The target was a DUF2188 domain-containing protein from Bacillaceae: MEAKIFHVVPNEEKNKWDIKIEGRDHAEKTFDKKDIATDEARKLADEARPSQVVLHRENGEIEDVSKYSTNG

The starting antibody Fv, numbered sequentially along each chain, was: VH: QVQLVESGPGRVKPSQTLSLTCTVSGDSISNFLVKWNWIRQPAGKELEWIGRILQLVFTTYNPSLKSRVTISVDRSKNEFSLTLNSVTAADTAVYFCGRQRLFHYFDYWGQGTLVTVSS VL: AIQMTQSPSTLSASVGDRVTITCRASQDISSYLAWYQQKPGKAPKLLIYDASTLQSGVPTRFSGSGSGTEFTLTISSLQPDDFASYYCQQSYEYWTFGRGTKVEIK

Backbone model:
């Protein structure tokens, strides 16, 4: 089963953070703060196992990859 | 200016492995604001996205091809490569490499290289 | 997967004609649609992204419209350089392309 991947990325036009699903260009949700976007992405990933959360820095570089297995 | 150039054999026998390389100039293969993609086009048919690599290691593949595809990077040569296993005549196509802005459109493409799968 | 149905498959036109090409998505894709031009033996060239935004350097005779499931590319006055194939591409979920529209000399 292929894992669903949630990216937490900076929004280019504003000082905001998007949750985007890999393979989709549109944002699923947008937040003012990274920590709030991260918490929501982790919740979505937990609900959609197997899944991953990929955190990006403000400059776009990948900061962290967390995996959510089917047994968790 | 960013340029992408595909290279590899023009002919591959059925059941063998197709290997192609995209050489990048005008940008770094390590650029974390872009994804490096492979796309193909069979004669007279639509373009098909094959897969991509982000930040040298994070790969995503078209589900229909995932079992046969690998994309990898050679940092020292500023290149990324496509490996497609167990080819058949259906894999005959023009293969393009492409640069994609992160979660955006493809802004630079190579000119393409024809790969024919035949005995 | 999201299917893109593009019409017509072939279109014959003369220089100066207004040309309209349509693309229909199998589900709502908002405005996540791009149009490409491709000439034989050459790479596709991005014309329009986000359904209606013209790429830098593309002539203003090209325009895009639509949202949801139905999209159009229009060439207001066809020029000799515009005889080519045109593809739509959705980016809402993965990346799928239409089958193309070949614009030929009448």
């Amino acid at each position: 089963m292929e894992a669903k991947i949630f990216h937490v990325v900076p929004n280019e036009e504003k000082n905001k953070w998007d949750i985007k699903i890999e393979g989709r260009d549109h944002a699923e949700k947008t937040f003012d703060k990274k920590d709030i976007a991260t918490d929501e992405a982790r919740k979505l990933a937990d609900e959609a196992r197997p899944s991953q959360v990929v955190l990006h820095r403000e400059n776009g570089e990948i900061e962290d990859v967390s995996k959510y297995s089917t047994n968790g | 200016q960013v340029q992408l150039v595909e290279s590899g054999p023009g002919r591959v026998k059925p059941s063998q492995t197709l290997s192609l390389t995209c050489t990048v100039s005008g940008d770094s293969i390590s650029n974390f604001l872009v994804k490096w993609n492979w796309i193909r086009q069979p004669a007279g048919k639509e373009l098909e996205w094959i897969g991509r690599i982000l930040q040298l290691v994070f790969t995503t593949y078209n589900p229909s091809l995932k079992s046969r595809v690998t994309i990898s990077v050679d940092r020292s040569k500023n290149e990324f490569s496509l490996t497609l296993n167990s080819v058949t005549a259906a894999d005959t196509a023009v293969y393009f490499c492409g640069r994609q802005r992160l979660f955006h459109y493809f802004d630079y493409w190579g000119q393409g290289t024809l790969v024919t799968v035949s005995s | 997967a999201i299917q893109m149905t593009q019409s017509p498959s072939t279109l014959s036109a003369s220089v100066g004609d207004r040309v309209t090409i349509t693309c229909r998505a199998s589900q709502d894709i908002s405005s996540y649609l791009a149009w490409y031009q491709q000439k034989p033996g050459k790479a596709p060239k991005l014309l329009i992204y986000d359904a209606s935004t013209l790429q830098s350097g593309v002539p203003t005779r090209f325009s895009g419209s639509g949202s949801g499931t139905e999209f159009t590319l229009t060439i207001s006055s066809l020029q000799p350089d515009d005889f080519a194939s045109y593809y739509c591409q959705q980016s809402y979920e993965y990346w799928t392309f239409g089958r193309g529209t070949k614009v030929e000399i009448k």

All structures and binding changes described here were computed predictions, not laboratory measurements.

## Round 1

Light-chain Ser91→Asn/Tyr92→Phe/Tyr94→Phe, all in CDR-L3, left predicted affinity about unchanged. Ser91 had hydrogen-bonded to target Asp25 through both backbone and side chain. Asn91 only packed there, but Phe92 took up a backbone bond to Asp25, perhaps compensating. The new rings still rested on target His26 and Gly23, while heavy-chain Arg52 lost its salt bridge to target Glu22. The starting design remained the reference.

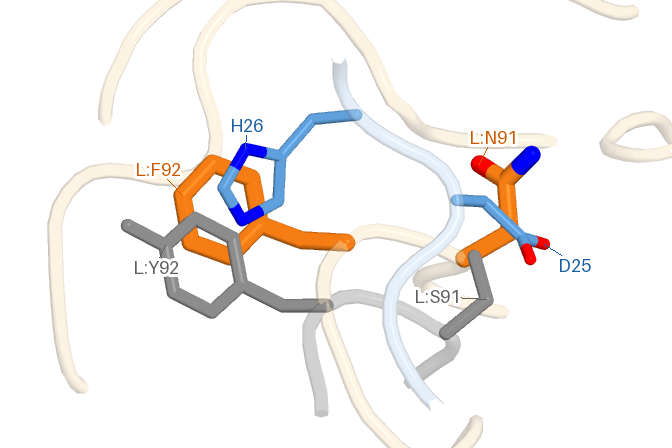
Light-chain Ser91→Asn/Tyr92→Phe, with old side chains in gray, new ones in orange, and target Asp25 and His26 in blue. Each close-up shows one of several predicted models, with close polar atoms joined by dashes; the discussion ignores those that don't recur across predictions.

## Round 2

Heavy-chain Phe103→Ala with light-chain Tyr32→Lys/Tyr94→Gly decreased the binder's predicted affinity. Phe103, in CDR-H3, had lain against target strand residues His7, Val9 and Lys20. Tyr32, in CDR-L1, had covered target Asp25 and His26, and Tyr94 had met target Gly23. The variant could not be placed reliably, but removing three aromatic rings plausibly cost too much packing surface.

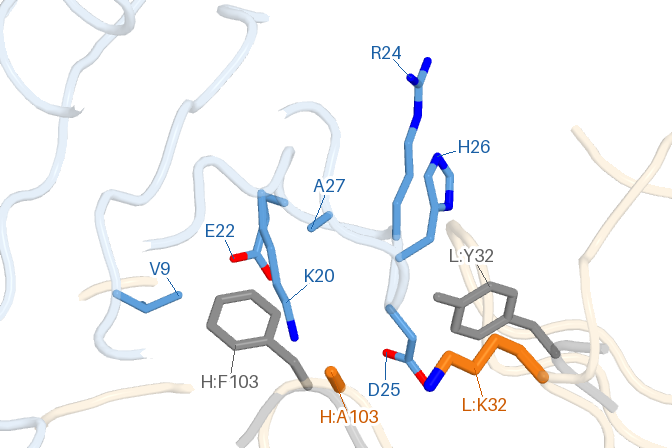
Heavy-chain Phe103→Ala and light-chain Tyr32→Lys, laid onto the reference pose near target Val9, Lys20, Asp25 and His26.

## Round 3

Heavy-chain Thr60→Ile with light-chain Tyr32→Asp/Tyr92→Pro was predicted to disfavor complex formation. Thr60, in CDR-H2, had hydrogen-bonded to target Glu22, which an isoleucine side chain cannot do. Proline removed the ring that had lain on target His26 and may have reshaped CDR-L3. No dependable pose emerged to support either explanation.

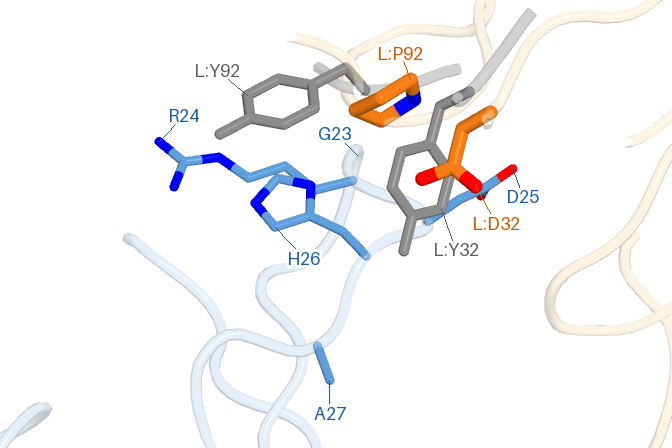
Light-chain Tyr32→Asp/Tyr92→Pro, overlaid on the reference pose beside target Gly23 through Ala27.

## Round 4

Heavy-chain Phe103→Met with light-chain Tyr92→Ile/Glu93→Gly lowered predicted affinity. Two rings that had packed against the target became aliphatic side chains, and glycine could not keep the salt bridge from Glu93 to target Arg24. The binding geometry was uncertain, and the three effects could not be separated.

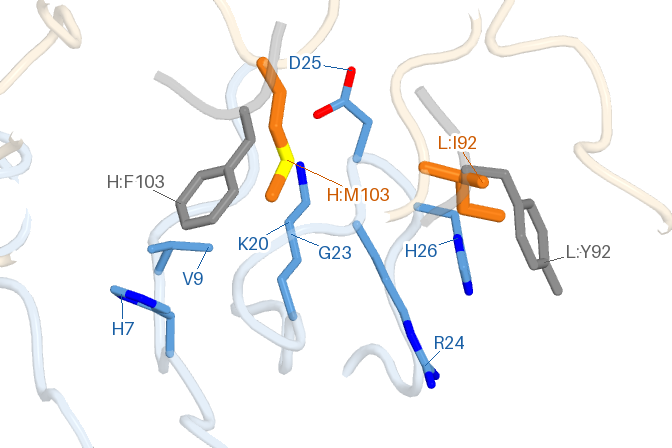
Heavy-chain Phe103→Met and light-chain Tyr92→Ile, laid onto the reference pose near target His7, Val9, Lys20 and His26.

## Round 5

Within the light chain, Tyr32→Asp/Glu93→Ser did not appreciably alter predicted affinity, and the reference stayed. Asp32 only grazed target His26, Ser93 gave up the salt bridge to target Arg24, and light-chain Tyr92 lost its backbone bond to target His26. These contacts appeared dispensable, suggesting that the loss in round 3 involved the replacements accompanying Asp32.

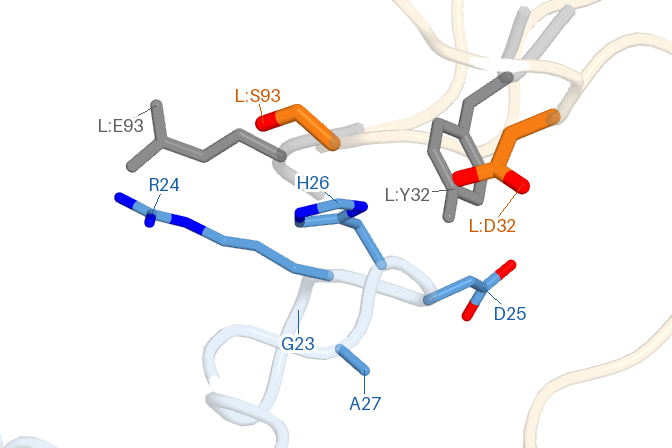
Light-chain Tyr32→Asp/Glu93→Ser beside target Gly23 through Ala27.

## Round 6

Heavy-chain Thr60→Pro with light-chain Tyr92→Gly disfavored complex formation in the prediction. The hydroxyl that bonded to target Glu22 and the ring against target His26 were both removed, as in round 3. Proline and glycine may also have changed the backbone's preferred shape, though the modelled complex was too uncertain to tell.

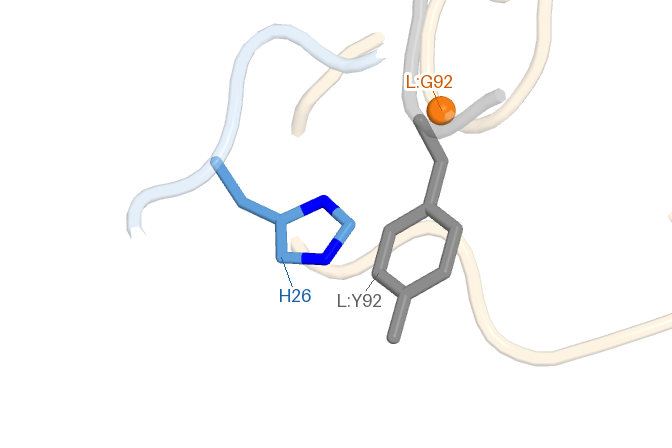
Light-chain Tyr92→Gly, overlaid on the reference pose next to target His26.

## Round 7

Heavy-chain Tyr61→Lys with light-chain Tyr94→Phe kept predicted affinity about level and was not carried forward. Neither residue at CDR-H2 position 61 touched the target consistently. Phe94 preserved the backbone hydrogen bond and packing with target Gly23, so the tyrosine hydroxyl seemed unnecessary.

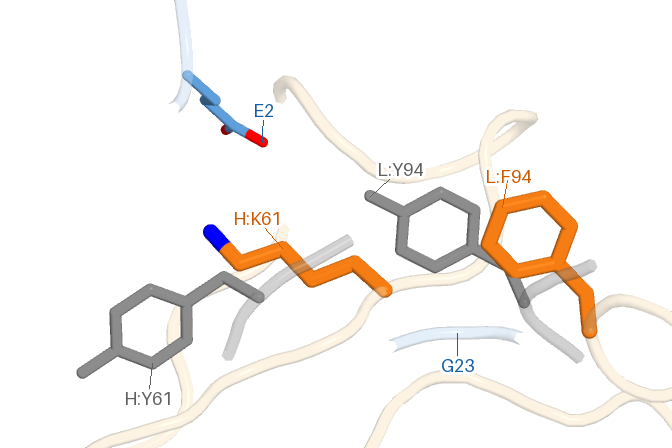
Heavy-chain Tyr61→Lys and light-chain Tyr94→Phe with target Glu2 and Gly23.

## Round 8

Heavy-chain Leu102→Ser with light-chain Tyr94→Asp decreased computed affinity for the target. Leu102, in CDR-H3, had made no stable contact, whereas Tyr94 had rested on target Gly23. Trading that ring for a carboxylate near a loop bearing target Glu22 and Asp25 may have been unfavorable. Without a trustworthy pose, an indirect effect of Ser102 remained possible too.

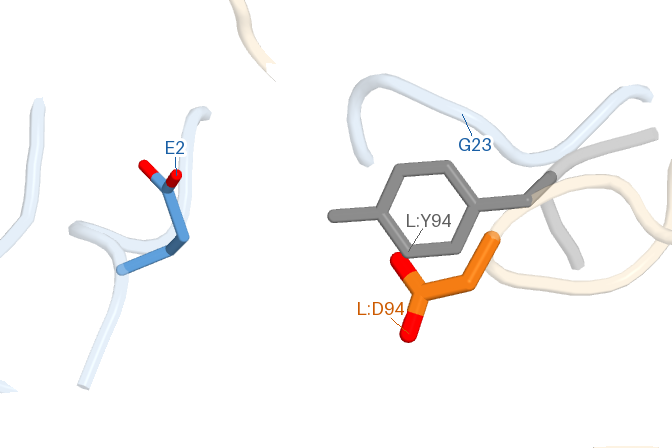
Light-chain Tyr94→Asp with target Glu2 and Gly23.

## Round 9

Heavy-chain Leu33→Arg/Lys35→Met/Gln55→Asn was predicted to favor complex formation strongly, and the variant became the reference. In CDR-H1, Leu33 had only brushed target Asn59 and Gly60, whereas Arg33 packed against Asn59. In CDR-H2, Gln55 had bonded to the backbone of target Ile62. The shorter Asn55 bonded to the backbones of both target Gly60 and Ile62 and packed on Glu61 and Ile62.

Meanwhile, Met35 gave up the salt bridge to target Glu22, and heavy-chain Phe32 lost contact with target Asn59. A better polar fit to the target loop around Gly60 probably outweighed those losses, although no replacement was tested alone.

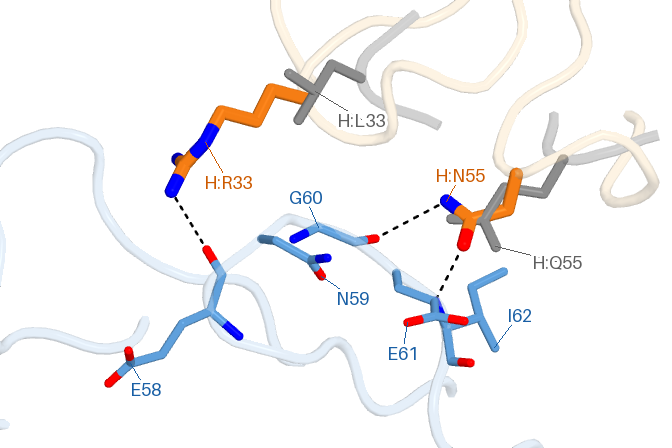
Heavy-chain Leu33→Arg/Gln55→Asn along target Glu58 through Ile62.

## Round 10

Heavy-chain Phe32→Tyr/Arg52→Gly/Phe58→Ile raised predicted affinity and was carried forward. Tyr32, in CDR-H1, added target Asn59 to its packing on Gly60 and Glu61. In CDR-H2, Gly52 surrendered the salt bridge to target Glu22, while Ile58 kept hydrophobic contact with target Val54 and Ile62 but no longer reached Ile5 or His7.

Contacts also shifted elsewhere. Heavy-chain Leu102 took over target Val9 from heavy-chain Phe103, which gained target Glu22 and Gly23, and light-chain Trp95 let go of target Asp25. Removing bulk may have allowed the interface to settle differently, but the gain belonged to the combination.

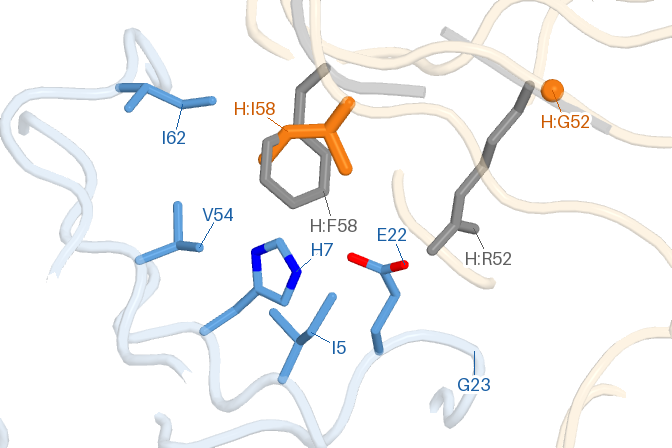
Heavy-chain Arg52→Gly/Phe58→Ile with target Ile5, His7, Glu22, Val54 and Ile62.

## Round 11

Within the light chain, Tyr92→Ile/Tyr94→Met decreased predicted affinity. Ile92 lost the backbone bond and packing with target His26 and merely skimmed Gly23 through Asp25. Met94 retained its backbone bond to target Gly23 but stopped packing there. Since phenylalanine had been tolerated at both positions, flat rings seemed to suit this loop better than aliphatic side chains.

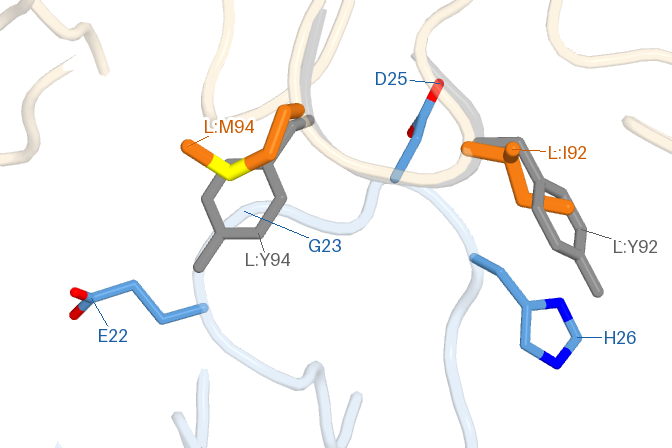
Light-chain Tyr92→Ile/Tyr94→Met beside target Glu22, Gly23, Asp25 and His26.

## Round 12

Heavy-chain His104→Gly with light-chain Tyr32→Gly favored complex formation in the prediction and became the reference. His104, in CDR-H3, had packed against and hydrogen-bonded to target Asp25, which Gly104 scarcely reached. Gly32 lost the packing on target Asp25 and His26, and light-chain Tyr92 lost its backbone bond to target His26. These contact losses did not explain the improvement, and relief of crowding was only a possibility.

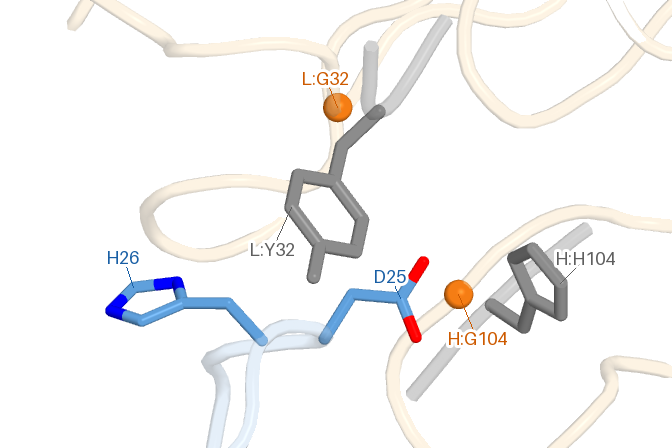
Heavy-chain His104→Gly and light-chain Tyr32→Gly near target Asp25 and His26.

## Round 13

Heavy-chain Gly104→Pro with light-chain Ser91→Tyr sharply lowered predicted affinity. The small Ser91 had held target Asp25 through backbone and side-chain hydrogen bonds, with Gly104 just in reach of the same residue. Tyrosine may have overfilled that space and proline may have strained CDR-H3, but no reliable complex was obtained.

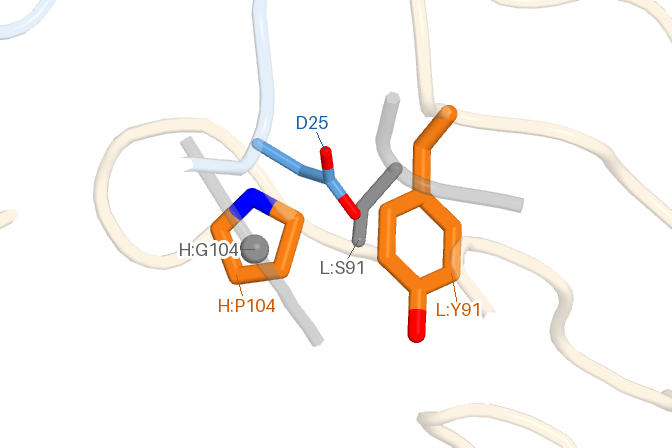
Heavy-chain Gly104→Pro and light-chain Ser91→Tyr around target Asp25.

## Round 14

Within the heavy chain, Arg33→Lys/Asn55→His/Phe103→Tyr greatly decreased predicted affinity. In the reference, Arg33 bonded to the backbone of target Glu58, Asn55 bonded to those of target Gly60 and Ile62, and Phe103 sat among target His7, Lys20 and Glu22 through Arg24. The variant's placement was unresolved. Lysine and histidine may have missed the hydrogen-bond geometry, and the added tyrosine hydroxyl may have lacked room.

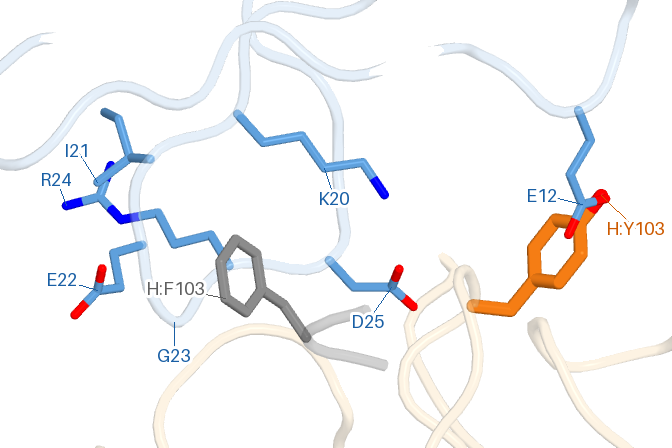
Heavy-chain Phe103→Tyr, laid onto the reference pose near target Glu12 and Lys20 through Asp25.

## Round 15

Heavy-chain Arg33→Gly with light-chain Tyr94→His was expected to disfavor complex formation strongly. Glycine had no side chain to reach target Glu58 and Asn59, and histidine offered target Gly23 a smaller, more polar ring. The hold on two target loops may have weakened together, though the new contacts could not be established.

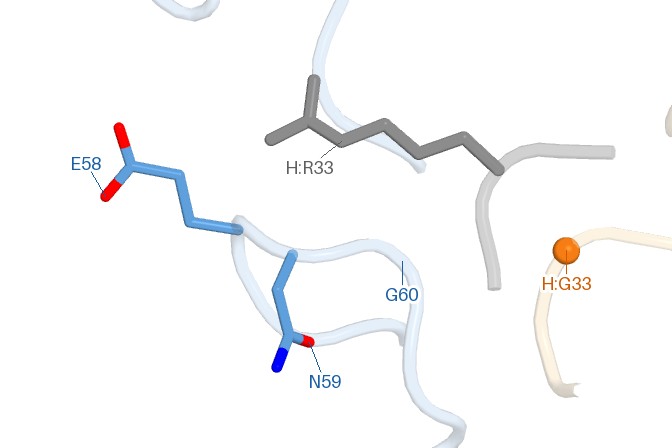
Heavy-chain Arg33→Gly beside target Glu58, Asn59 and Gly60.

## Round 16

Heavy-chain Arg33→Phe/Phe103→Tyr with light-chain Ser91→Glu lowered predicted affinity by a wide margin. Phenylalanine could not reproduce arginine's hydrogen bond to target Glu58, and Tyr103 again added a hydroxyl at a closely packed site. Glu91 put a negative charge at a position that had bonded to target Asp25. With no credible pose, any of these could have contributed.

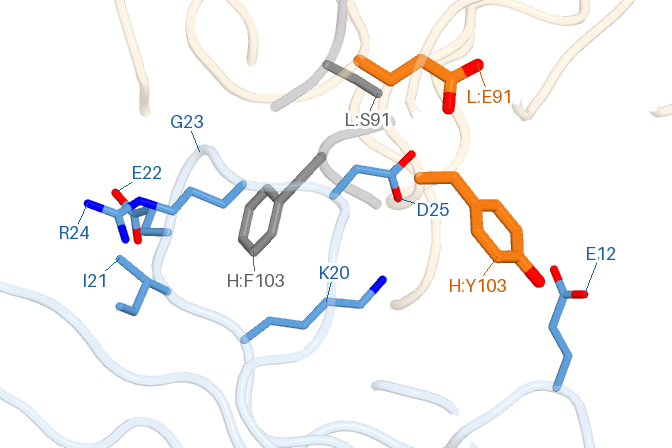
Heavy-chain Phe103→Tyr and light-chain Ser91→Glu, overlaid on the reference pose near target Glu12 and Lys20 through Asp25.

## Round 17

Within CDR-H3, heavy-chain Phe103→Ile/Tyr105→Trp greatly decreased computed affinity. Branched isoleucine probably fitted poorly where the flat ring had lain among target His7, Lys20 and the adjoining loop. Tyr105 had only grazed target Glu12, but the larger tryptophan could also have disturbed the fit. The prediction gave no firm arrangement to distinguish these effects.

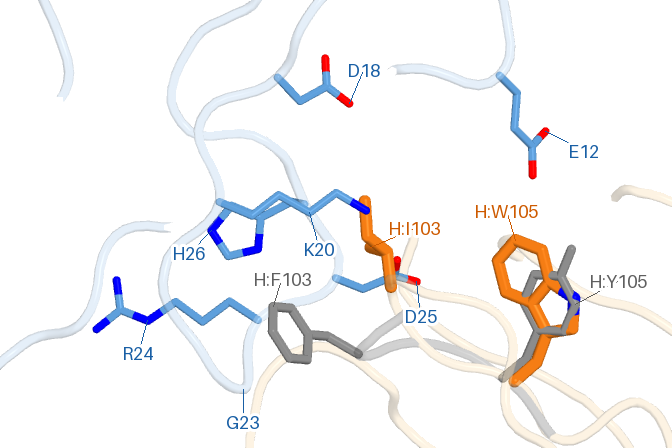
Heavy-chain Phe103→Ile/Tyr105→Trp, laid onto the reference pose near target Glu12, Lys20, Gly23 and Arg24.

## Round 18

Heavy-chain Phe103→Val/Gly104→Ala with light-chain Tyr92→Lys was predicted to disfavor complex formation strongly. Valine was probably too short to span the target surface covered by Phe103, alanine restricted the neighboring backbone, and lysine removed the ring against target His26. These remained inferences, because the variant could not be positioned with confidence.

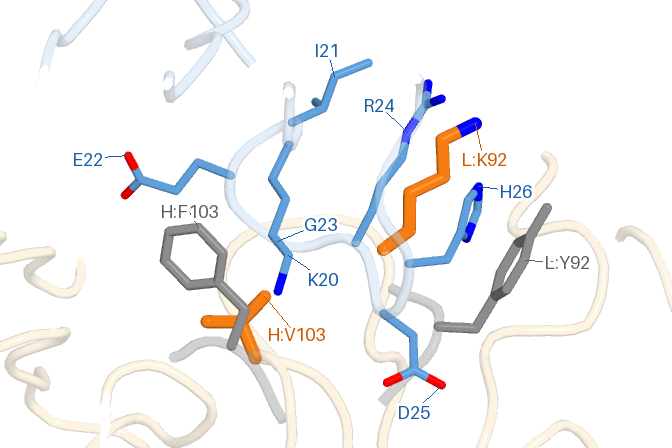
Heavy-chain Phe103→Val and light-chain Tyr92→Lys with target Lys20 through His26.

## The final design

The round 12 design was the best overall, with predicted binding far better than the start. It carried heavy-chain Phe32→Tyr/Leu33→Arg/Lys35→Met/Arg52→Gly/Gln55→Asn/Phe58→Ile/His104→Gly and light-chain Tyr32→Gly, and its interface was modelled with confidence.

Its sequence was: VH: QVQLVESGPGRVKPSQTLSLTCTVSGDSISNYRVMWNWIRQPAGKELEWIGGILNLVITTYNPSLKSRVTISVDRSKNEFSLTLNSVTAADTAVYFCGRQRLFGYFDYWGQGTLVTVSS VL: AIQMTQSPSTLSASVGDRVTITCRASQDISSGLAWYQQKPGKAPKLLIYDASTLQSGVPTRFSGSGSGTEFTLTISSLQPDDFASYYCQQSYEYWTFGRGTKVEIK

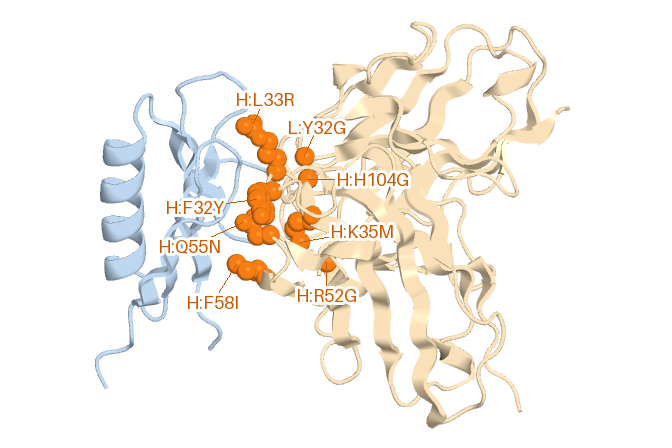
The final complex, with the target in pale blue, the binder in pale orange, and side chains that differ from the start as orange spheres.

## What this target wants

The predictions favored a binder that held two target loops and the strand surface beside them. Because replacements always came in groups, individual preferences were inferred.

Along target Glu58 through Ile62, they favored side chains that hydrogen-bond to backbone, namely heavy-chain Arg33 and Asn55, with packing from heavy-chain Tyr32 and Ile58. Against target His7, Lys20 and Glu22 through Arg24, they favored the plain aromatic ring of heavy-chain Phe103, since every variant replacing it fared worse. Heavy-chain Leu102 covered target Val9, heavy-chain Arg101 paired with target Glu12, and heavy-chain Thr60 offered a hydroxyl to target Glu22.

Along target Gly23 through His26, they favored a small polar residue at light-chain position 91 and tyrosine or phenylalanine at light-chain positions 92 and 94. Glycines at heavy-chain 104 and light-chain 32 were favored together, and the salt bridges to target Glu22 and Arg24 appeared expendable.

The predictions disfavored combinations that replaced heavy-chain Arg33, Thr60 or Phe103, removed the six-membered rings at light-chain 92 or 94, or put a bulky or acidic side chain at light-chain 91, facing target Asp25.